The starting design is a 118-residue nanobody set against a mostly helical surface of an Hpt domain-containing protein from Flavobacteriaceae. All structures and binding effects described here are computed predictions, not measurements, and may be mistaken.

Target sequence: MVKNDCFSSEIVDLSFLNEHLSFDMEQYSQMISLFLDQSKEKMVELKENVENEDFPAIKATAHFLKSSFTIMGLKSNYLLVEMETESLNGKDIEKINDLFDRVEDNYSKSIDEYKKILAAI

Starting nanobody, numbered sequentially along the chain: QVQLVESGGGLVQAGGSLRLSCAASRSIFFIIEMGWYRQAPGKQRELVADIIADVITEYADSVKGRFTIARDNAKNTAYLQMNSLKPEDTAVYYCNAIVFSNSISELWGQGTQVTVSS

The two are predicted to dock like this:
Amino acid sequence: MVKNDCFSSEIVDLSFLNEHLSFDMEQYSQMISLFLDQSKEKMVELKENVENEDFPAIKATAHFLKSSFTIMGLKSNYLLVEMETESLNGKDIEKINDLFDRVEDNYSKSIDEYKKILAAI
Amino acid sequence: QVQLVESGGGLVQAGGSLRLSCAASRSIFFIIEMGWYRQAPGKQRELVADIIADVITEYADSVKGRFTIARDNAKNTAYLQMNSLKPEDTAVYYCNAIVFSNSISELWGQGTQVTVSS
């Protein structure tokens, strides 16, 4: 492991991964790959939950994604917090749809960035 | 298999303190989040506290200022320090975790009873 070759990005915050994985490139690559695979499935699930106006499911899926986004440094994690809160309290589906669209936009850009990072390992 | 093992529950007088522990088994790639939920008789399970990546904590309004969540990553353990306990805190407390192992998955403990007497 080369300590001076910490990854950096203007799109995703890599500070958690760099600090906690001790630059074990196998684990770094494995975590990125798991995130890419699993988050895609969860984003599809969240979209369906929003389309179905299934507020308990929106809350649960947003909560799960929030944790993953935080670890992986996606800058839209605060939007998932708002989706979780809104699904519990106000249940304003128009607001939830707007939040989801903004999450989806940031997610797409973040996924493209992580694919570049994974290829550089 | 990854398992969550809870401890530290029991009976305590109002105003007292308890510290709950939740340990994950050694077969874990990485723990993203650990947290505590509680369920009183006749009520729905509710979030008490969680901690993501040792950095971001969230607390139910009813426990803010009284409860503190912390993690010890070397031991794969979360702690819930519960101070100034009230009879309303009486519930079964469940540990929860989101983990990276072969997949990203959610785990639940079996629960530990906390009873606060007046």

In CDR1, F29, F30 and I32 cover target Q27, M31, F16, S67 and I71, while E33 hydrogen-bonds to target H63 and S67. In CDR2, I52 and A53 rest on target T70 and F16, and E58 forms a salt bridge with target K66. CDR3 places I98 on target F64, F100 on target M31 and L34, and I104 on target Q38 and F64. Each candidate is built on and compared with the baseline, the best design up to that point.

The first candidate, F to I at position 30, is predicted to associate about as readily as the baseline. Phenylalanine lies on target F16 and M31, whereas isoleucine meets F16, H20 and L21. The pose shifts, with binder V55 gaining target T70 and binder I104 losing target Q38. The gains and losses may offset each other, and F30 is retained.

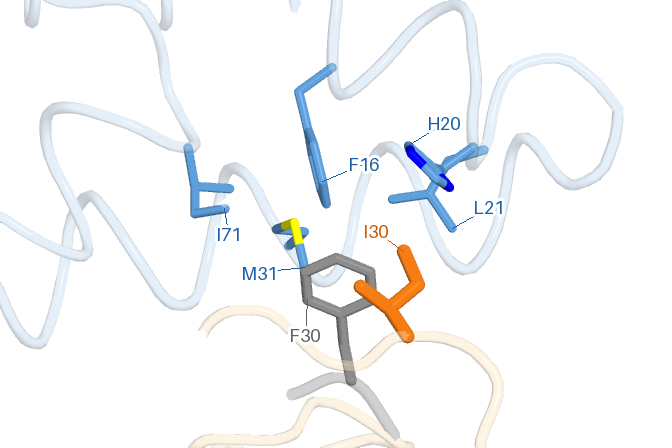
F to I at position 30 beside target F16, H20, L21, M31 and I71, with the old side chain gray, the new one orange and target residues blue. These views use one predicted model apiece and draw its polar contacts as dashes; a bond that most other predictions lack is treated as absent in the text.

With I to F at position 104, predicted binding improves greatly. The residue keeps its backbone hydrogen bond to target Q38 but no longer packs against Q38 or F64, so its own contacts do not explain the gain. Adjustments elsewhere may contribute: binder F30, I32 and V55 pick up target F23, S68 and H20, although F29 leaves target Q27 and F30 leaves target F16. This candidate becomes the baseline.

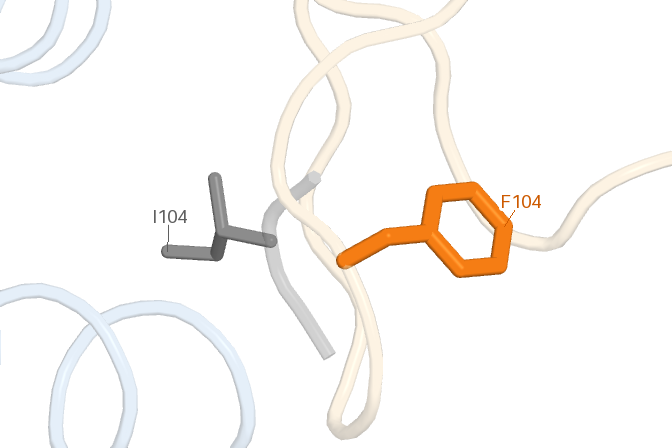
I to F at position 104, with the old binder overlaid on the new pose and no target residue near enough to draw.

A candidate combining S to R at position 103 with F to I at position 104 is predicted to underperform the baseline by a wide margin. Arginine adds packing on target Q38, and isoleucine recovers its earlier contacts. However, the binder shifts and loses contacts with target F23, S67 and H20. Reversing the previous substitution could account for much of the decline, so arginine's effect is unresolved.

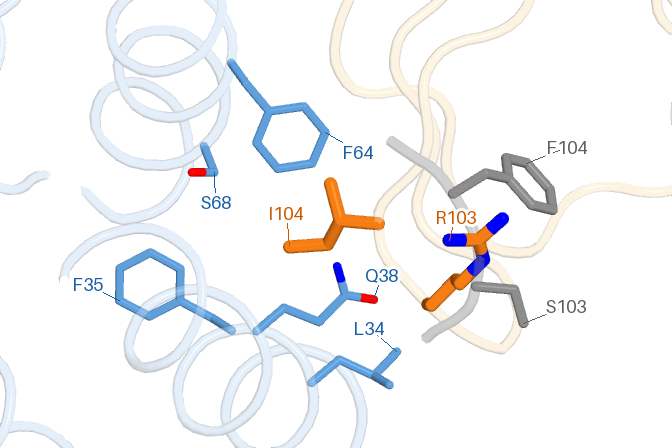
S to R at position 103 and F to I at position 104 near target L34, F35, Q38, F64 and S68, with the old binder overlaid on the new pose.

Pairing E to S at position 33 with N to F at position 102 sharply lowers predicted affinity. No reliable complex emerges. Binder E33 hydrogen-bonds to target H63 and S67, which serine may be too short to reach, while N102 only grazes target L34. The two effects cannot be separated.

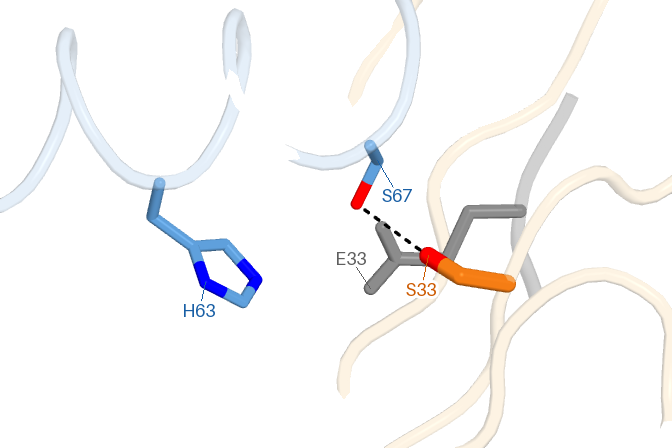
E to S at position 33 beside target H63 and S67.

The variant with S to P at position 101 is expected to associate far less readily than the baseline. Binder S101 forms a backbone hydrogen bond to target Q38, and with proline the placement becomes uncertain. Proline lacks an amide hydrogen and restricts the backbone, either of which could disturb this part of CDR3.

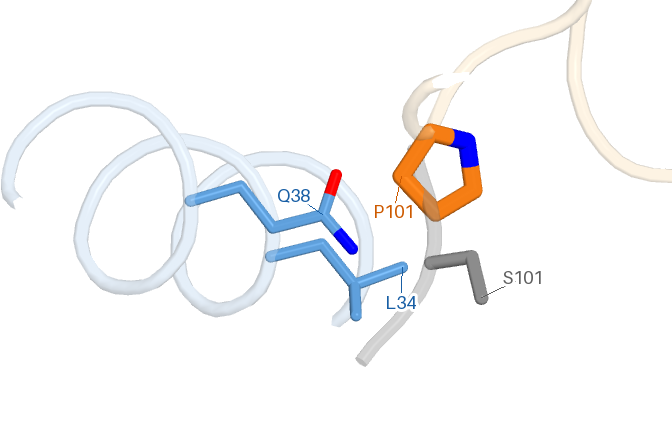
S to P at position 101 beside target L34 and Q38.

With S to M at position 101 and S to F at position 105, modelled binding suffers severely. Besides the S101 backbone bond, the baseline has binder S105 hydrogen-bonding to target K42 and touching F64. The candidate has no dependable pose, perhaps because larger, nonpolar side chains fit poorly at one or both sites.

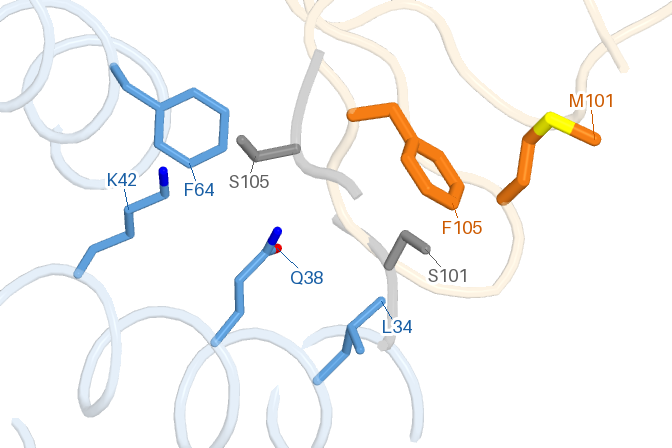
S to M at position 101 and S to F at position 105 near target L34, Q38, K42 and F64.

The candidate with I to A at position 98 falls far short of the baseline in predicted binding. Isoleucine packs against target F64, while the alanine variant cannot be placed with confidence. A lone methyl group is probably too small to maintain contact with that ring.

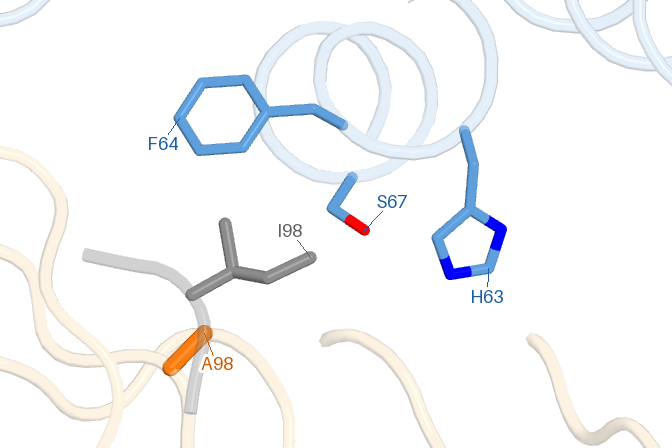
I to A at position 98 beside target H63, F64 and S67.

Substituting F to D at position 100 greatly lowers computed affinity. Phenylalanine occupies a largely hydrophobic patch formed by target M31, L34, F35, S68, I71 and M72. Aspartate would remove much of that packing and bury a charge, a likely reason that no convincing pose is found.

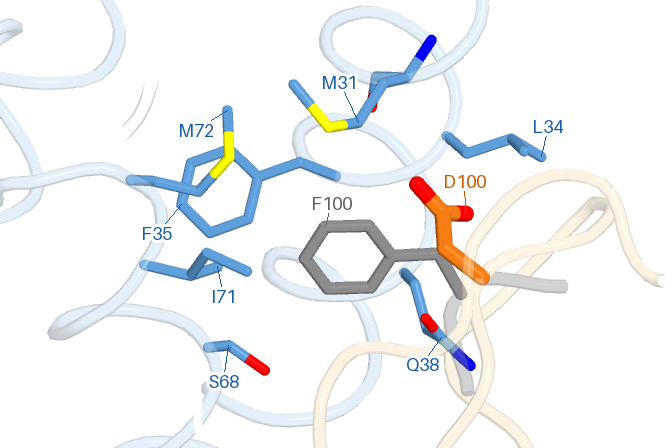
F to D at position 100, overlaid on the earlier pose, among target M31, L34, F35, Q38, S68, I71 and M72.

A variant with V to S at position 55 and F to N at position 100 is predicted to associate much less readily. Its position on the target is uncertain. Binder V55 normally touches target H20, and F100 fills the hydrophobic patch. Asparagine is neutral but polar and plausibly suits that patch poorly, though serine may share responsibility.

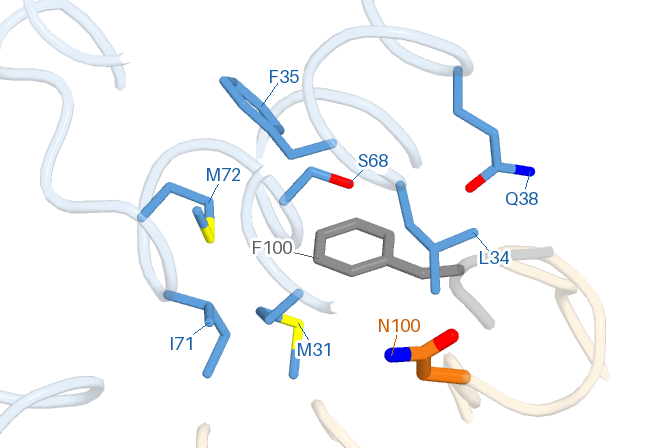
F to N at position 100 among target M31, L34, F35, Q38, S68, I71 and M72.

For I to T at position 56, predicted binding suffers heavily. Isoleucine packs on target F16, whereas threonine only brushes target T70. The binder moves: F30 trades target F23 and M31 for F16, and I32 loses target S68. New contacts from binder Y37 to target H63 and from F104 to target M31 apparently do not compensate, suggesting that the nonpolar contact at 56 helps hold the pose.

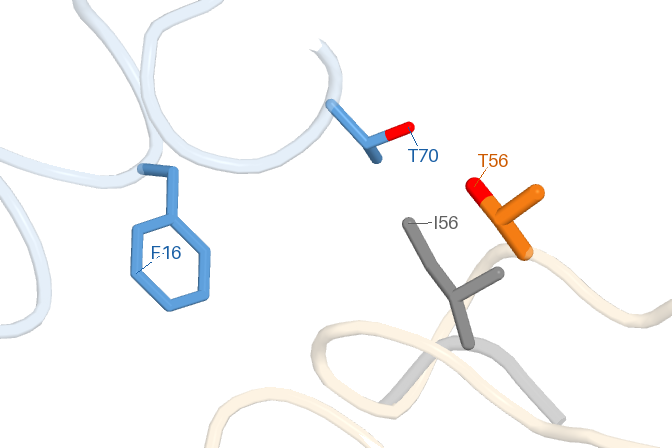
I to T at position 56 beside target F16 and T70.

The candidate with A to L at position 53 underperforms the baseline in predicted binding. Leucine extends alanine's contact with target F16 to L21 and I71, and binder V55 and F104 also gain packing. However, binder I32 and F100 lose target S68, and V99 loses its backbone hydrogen bond to target Q38. In this setting, the extra bulk may unseat neighboring loops.

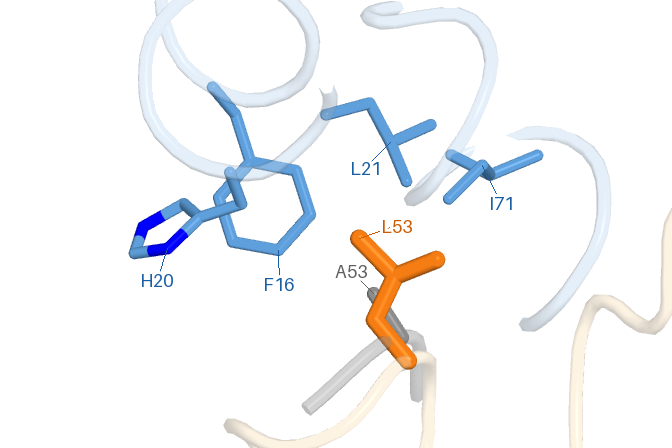
A to L at position 53 beside target F16, H20, L21 and I71.

Combining F to Y at position 29 with F to G at position 30 causes a large drop in predicted affinity. Binder F29 has only marginal contact with target L34, but F30 rests on target F23 and M31. Glycine removes that side chain and adds flexibility, which may explain the lack of a credible pose. Tyrosine's effect is not isolated.

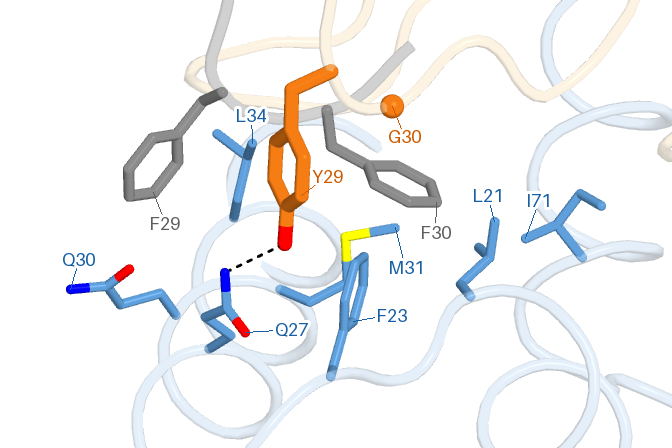
F to Y at position 29 and F to G at position 30 near target L21, F23, Q27, Q30, M31, L34 and I71.

The variant with F to P at position 100 and S to F at position 105 is expected to associate far less readily than the baseline. No trustworthy arrangement results. Proline probably cannot reach into the patch around target M31, F35 and M72, and phenylalanine cannot make serine's side-chain bond to target K42. Either could be responsible.

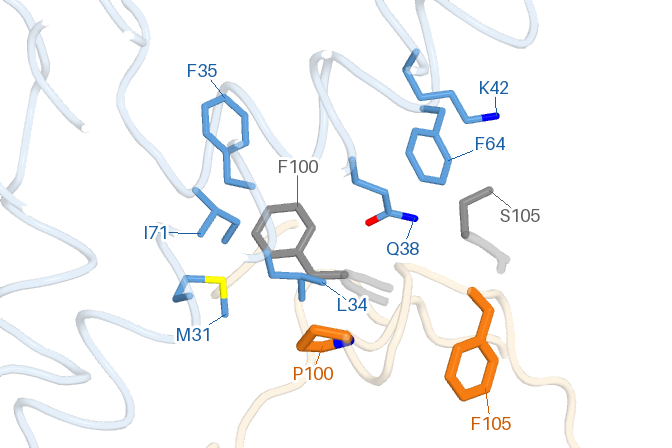
F to P at position 100 and S to F at position 105 near target M31, L34, F35, Q38, K42, F64 and I71.

With D to E at position 50 and S to P at position 101, computed binding is much weaker. Aspartate lies at the edge of target H63, while the longer glutamate forms a salt bridge with target K66. Proline loses the backbone bond to target Q38 and only skims Q30. The pose shifts, pulling binder I32 off target S67 and S68. Since proline alone is predicted to be very damaging, glutamate need not be at fault.

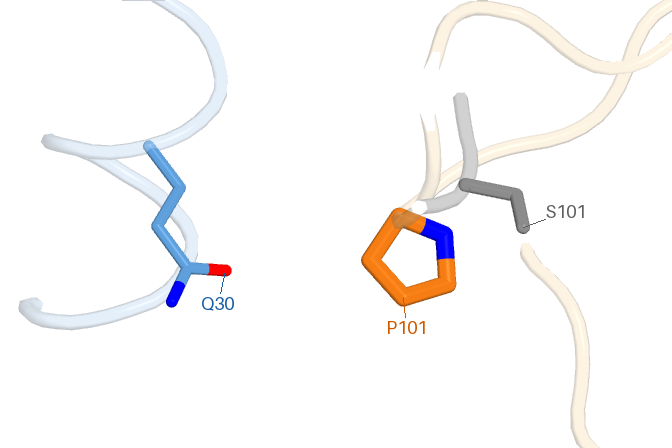
S to P at position 101 beside target Q30, with the old binder overlaid on the new pose.

The candidate with E to K at position 33 trails the baseline by far in predicted binding. Glutamate hydrogen-bonds to target H63 and S67, but lysine yields no well-defined complex. Its side chain cannot accept hydrogen bonds and would bring a positive charge near target K66, both plausible penalties.

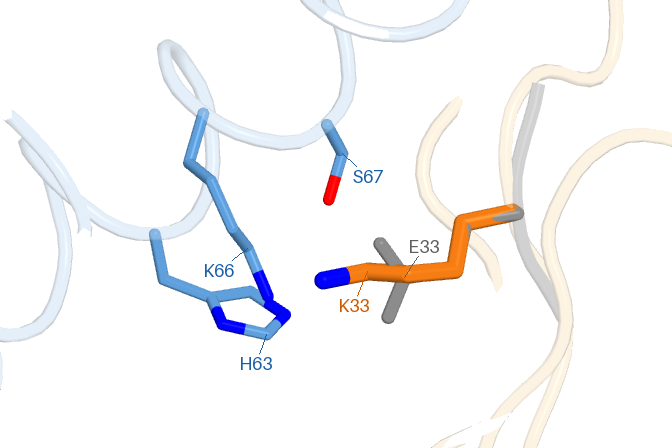
E to K at position 33, overlaid on the earlier pose, beside target H63, K66 and S67.

Combining A to L at position 53 with F to M at position 100 raises predicted affinity. Leucine again covers target F16, L21 and I71. Methionine keeps target M31, L34 and M72, giving up F35, S68 and I71, while binder F29 gains target Q27 and M31 and V55 gains target F16. Because leucine alone is unfavorable, flexible methionine may make room for it, particularly near target I71. Methionine is not tested alone, and both substitutions enter the baseline.

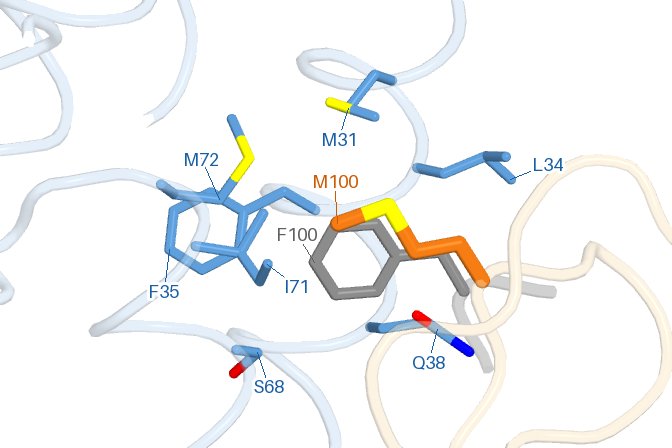
F to M at position 100 among target M31, L34, F35, Q38, S68, I71 and M72.

A variant with I to F at position 56 and M to E at position 100 is predicted to associate far less readily. It lacks a reliable pose. Glutamate puts a charge where methionine meets target M31, L34 and M72, echoing the aspartate result. Whether phenylalanine could replace isoleucine against target F16 remains unknown.

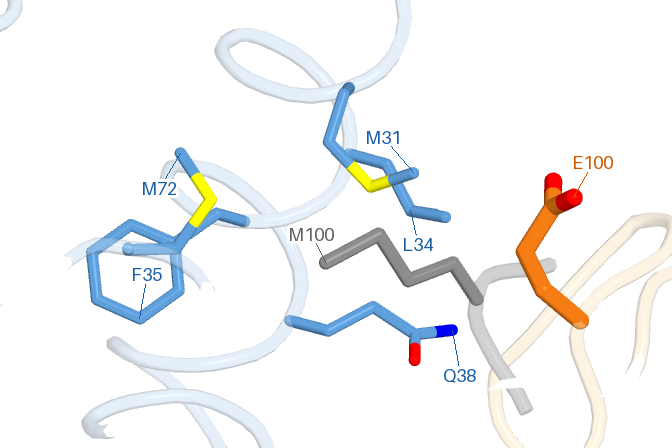
M to E at position 100 among target M31, L34, F35, Q38 and M72.

With I to Q at position 98, predicted binding improves. Glutamine preserves the packing on target F64 and adds hydrogen bonds to the F64 backbone and to target S68. Binder M100 gains target F35, while I32 loses target S68, L53 loses target I71, and E58 approaches the like-charged target E84. The new polar bonds plausibly outweigh these costs, and the substitution is kept.

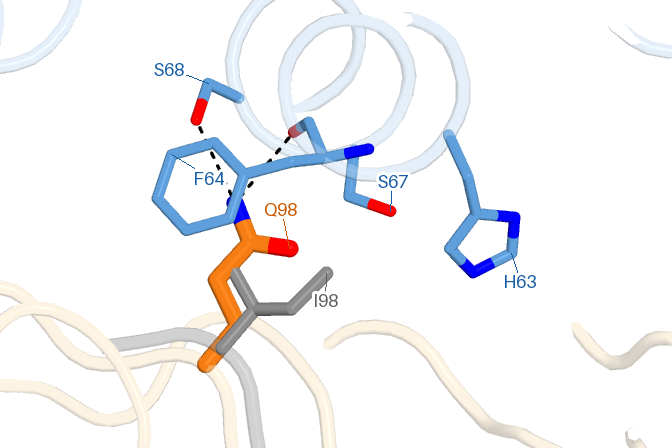
I to Q at position 98 beside target H63, F64, S67 and S68.

The best design overall carries A to L at position 53, I to Q at position 98, F to M at position 100 and I to F at position 104. Its interface is confidently modelled, and it is predicted to bind far better than the starting design.

Final sequence: QVQLVESGGGLVQAGGSLRLSCAASRSIFFIIEMGWYRQAPGKQRELVADIILDVITEYADSVKGRFTIARDNAKNTAYLQMNSLKPEDTAVYYCNAQVMSNSFSELWGQGTQVTVSS

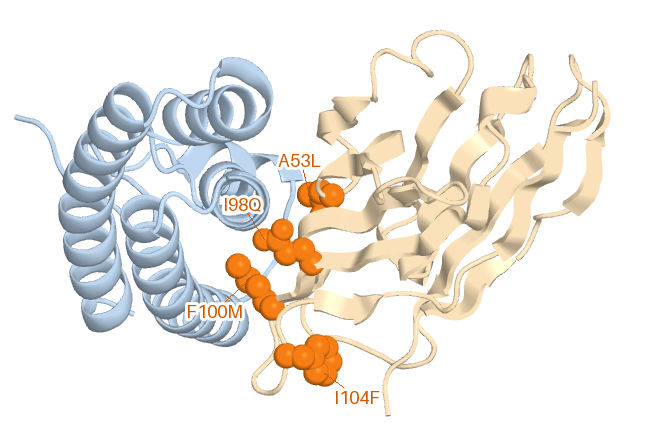
The complete final complex, with the target pale blue, the binder pale orange and side chains that differ from the start shown as orange spheres.

The predictions favor a binder that covers this target's hydrophobic surface and satisfies the polar groups beside it. Binder position 100 needs a sizable nonpolar side chain against target M31, L34, F35 and M72, with methionine preferred when leucine occupies 53. Nonpolar residues at binder positions 29, 30, 32, 52, 53 and 56 cover the stretch from target F16, L21 and F23 to I71. Phenylalanine is favored at binder position 104, although direct contacts do not show why.

On the polar side, the predictions favor binder Q98, which both reaches target F64 and forms hydrogen bonds, and an acceptor such as binder E33 facing target S67. Binder E58 retains its salt bridge to target K66, and the CDR3 backbone stays bonded to target Q38. The clearest things to avoid are aspartate at binder position 100, lysine at 33, threonine at 56, alanine at 98 and proline at 101. Other polar residues at 100, glycine at 30 and phenylalanine at 105 are also suspect, though seen only in combinations.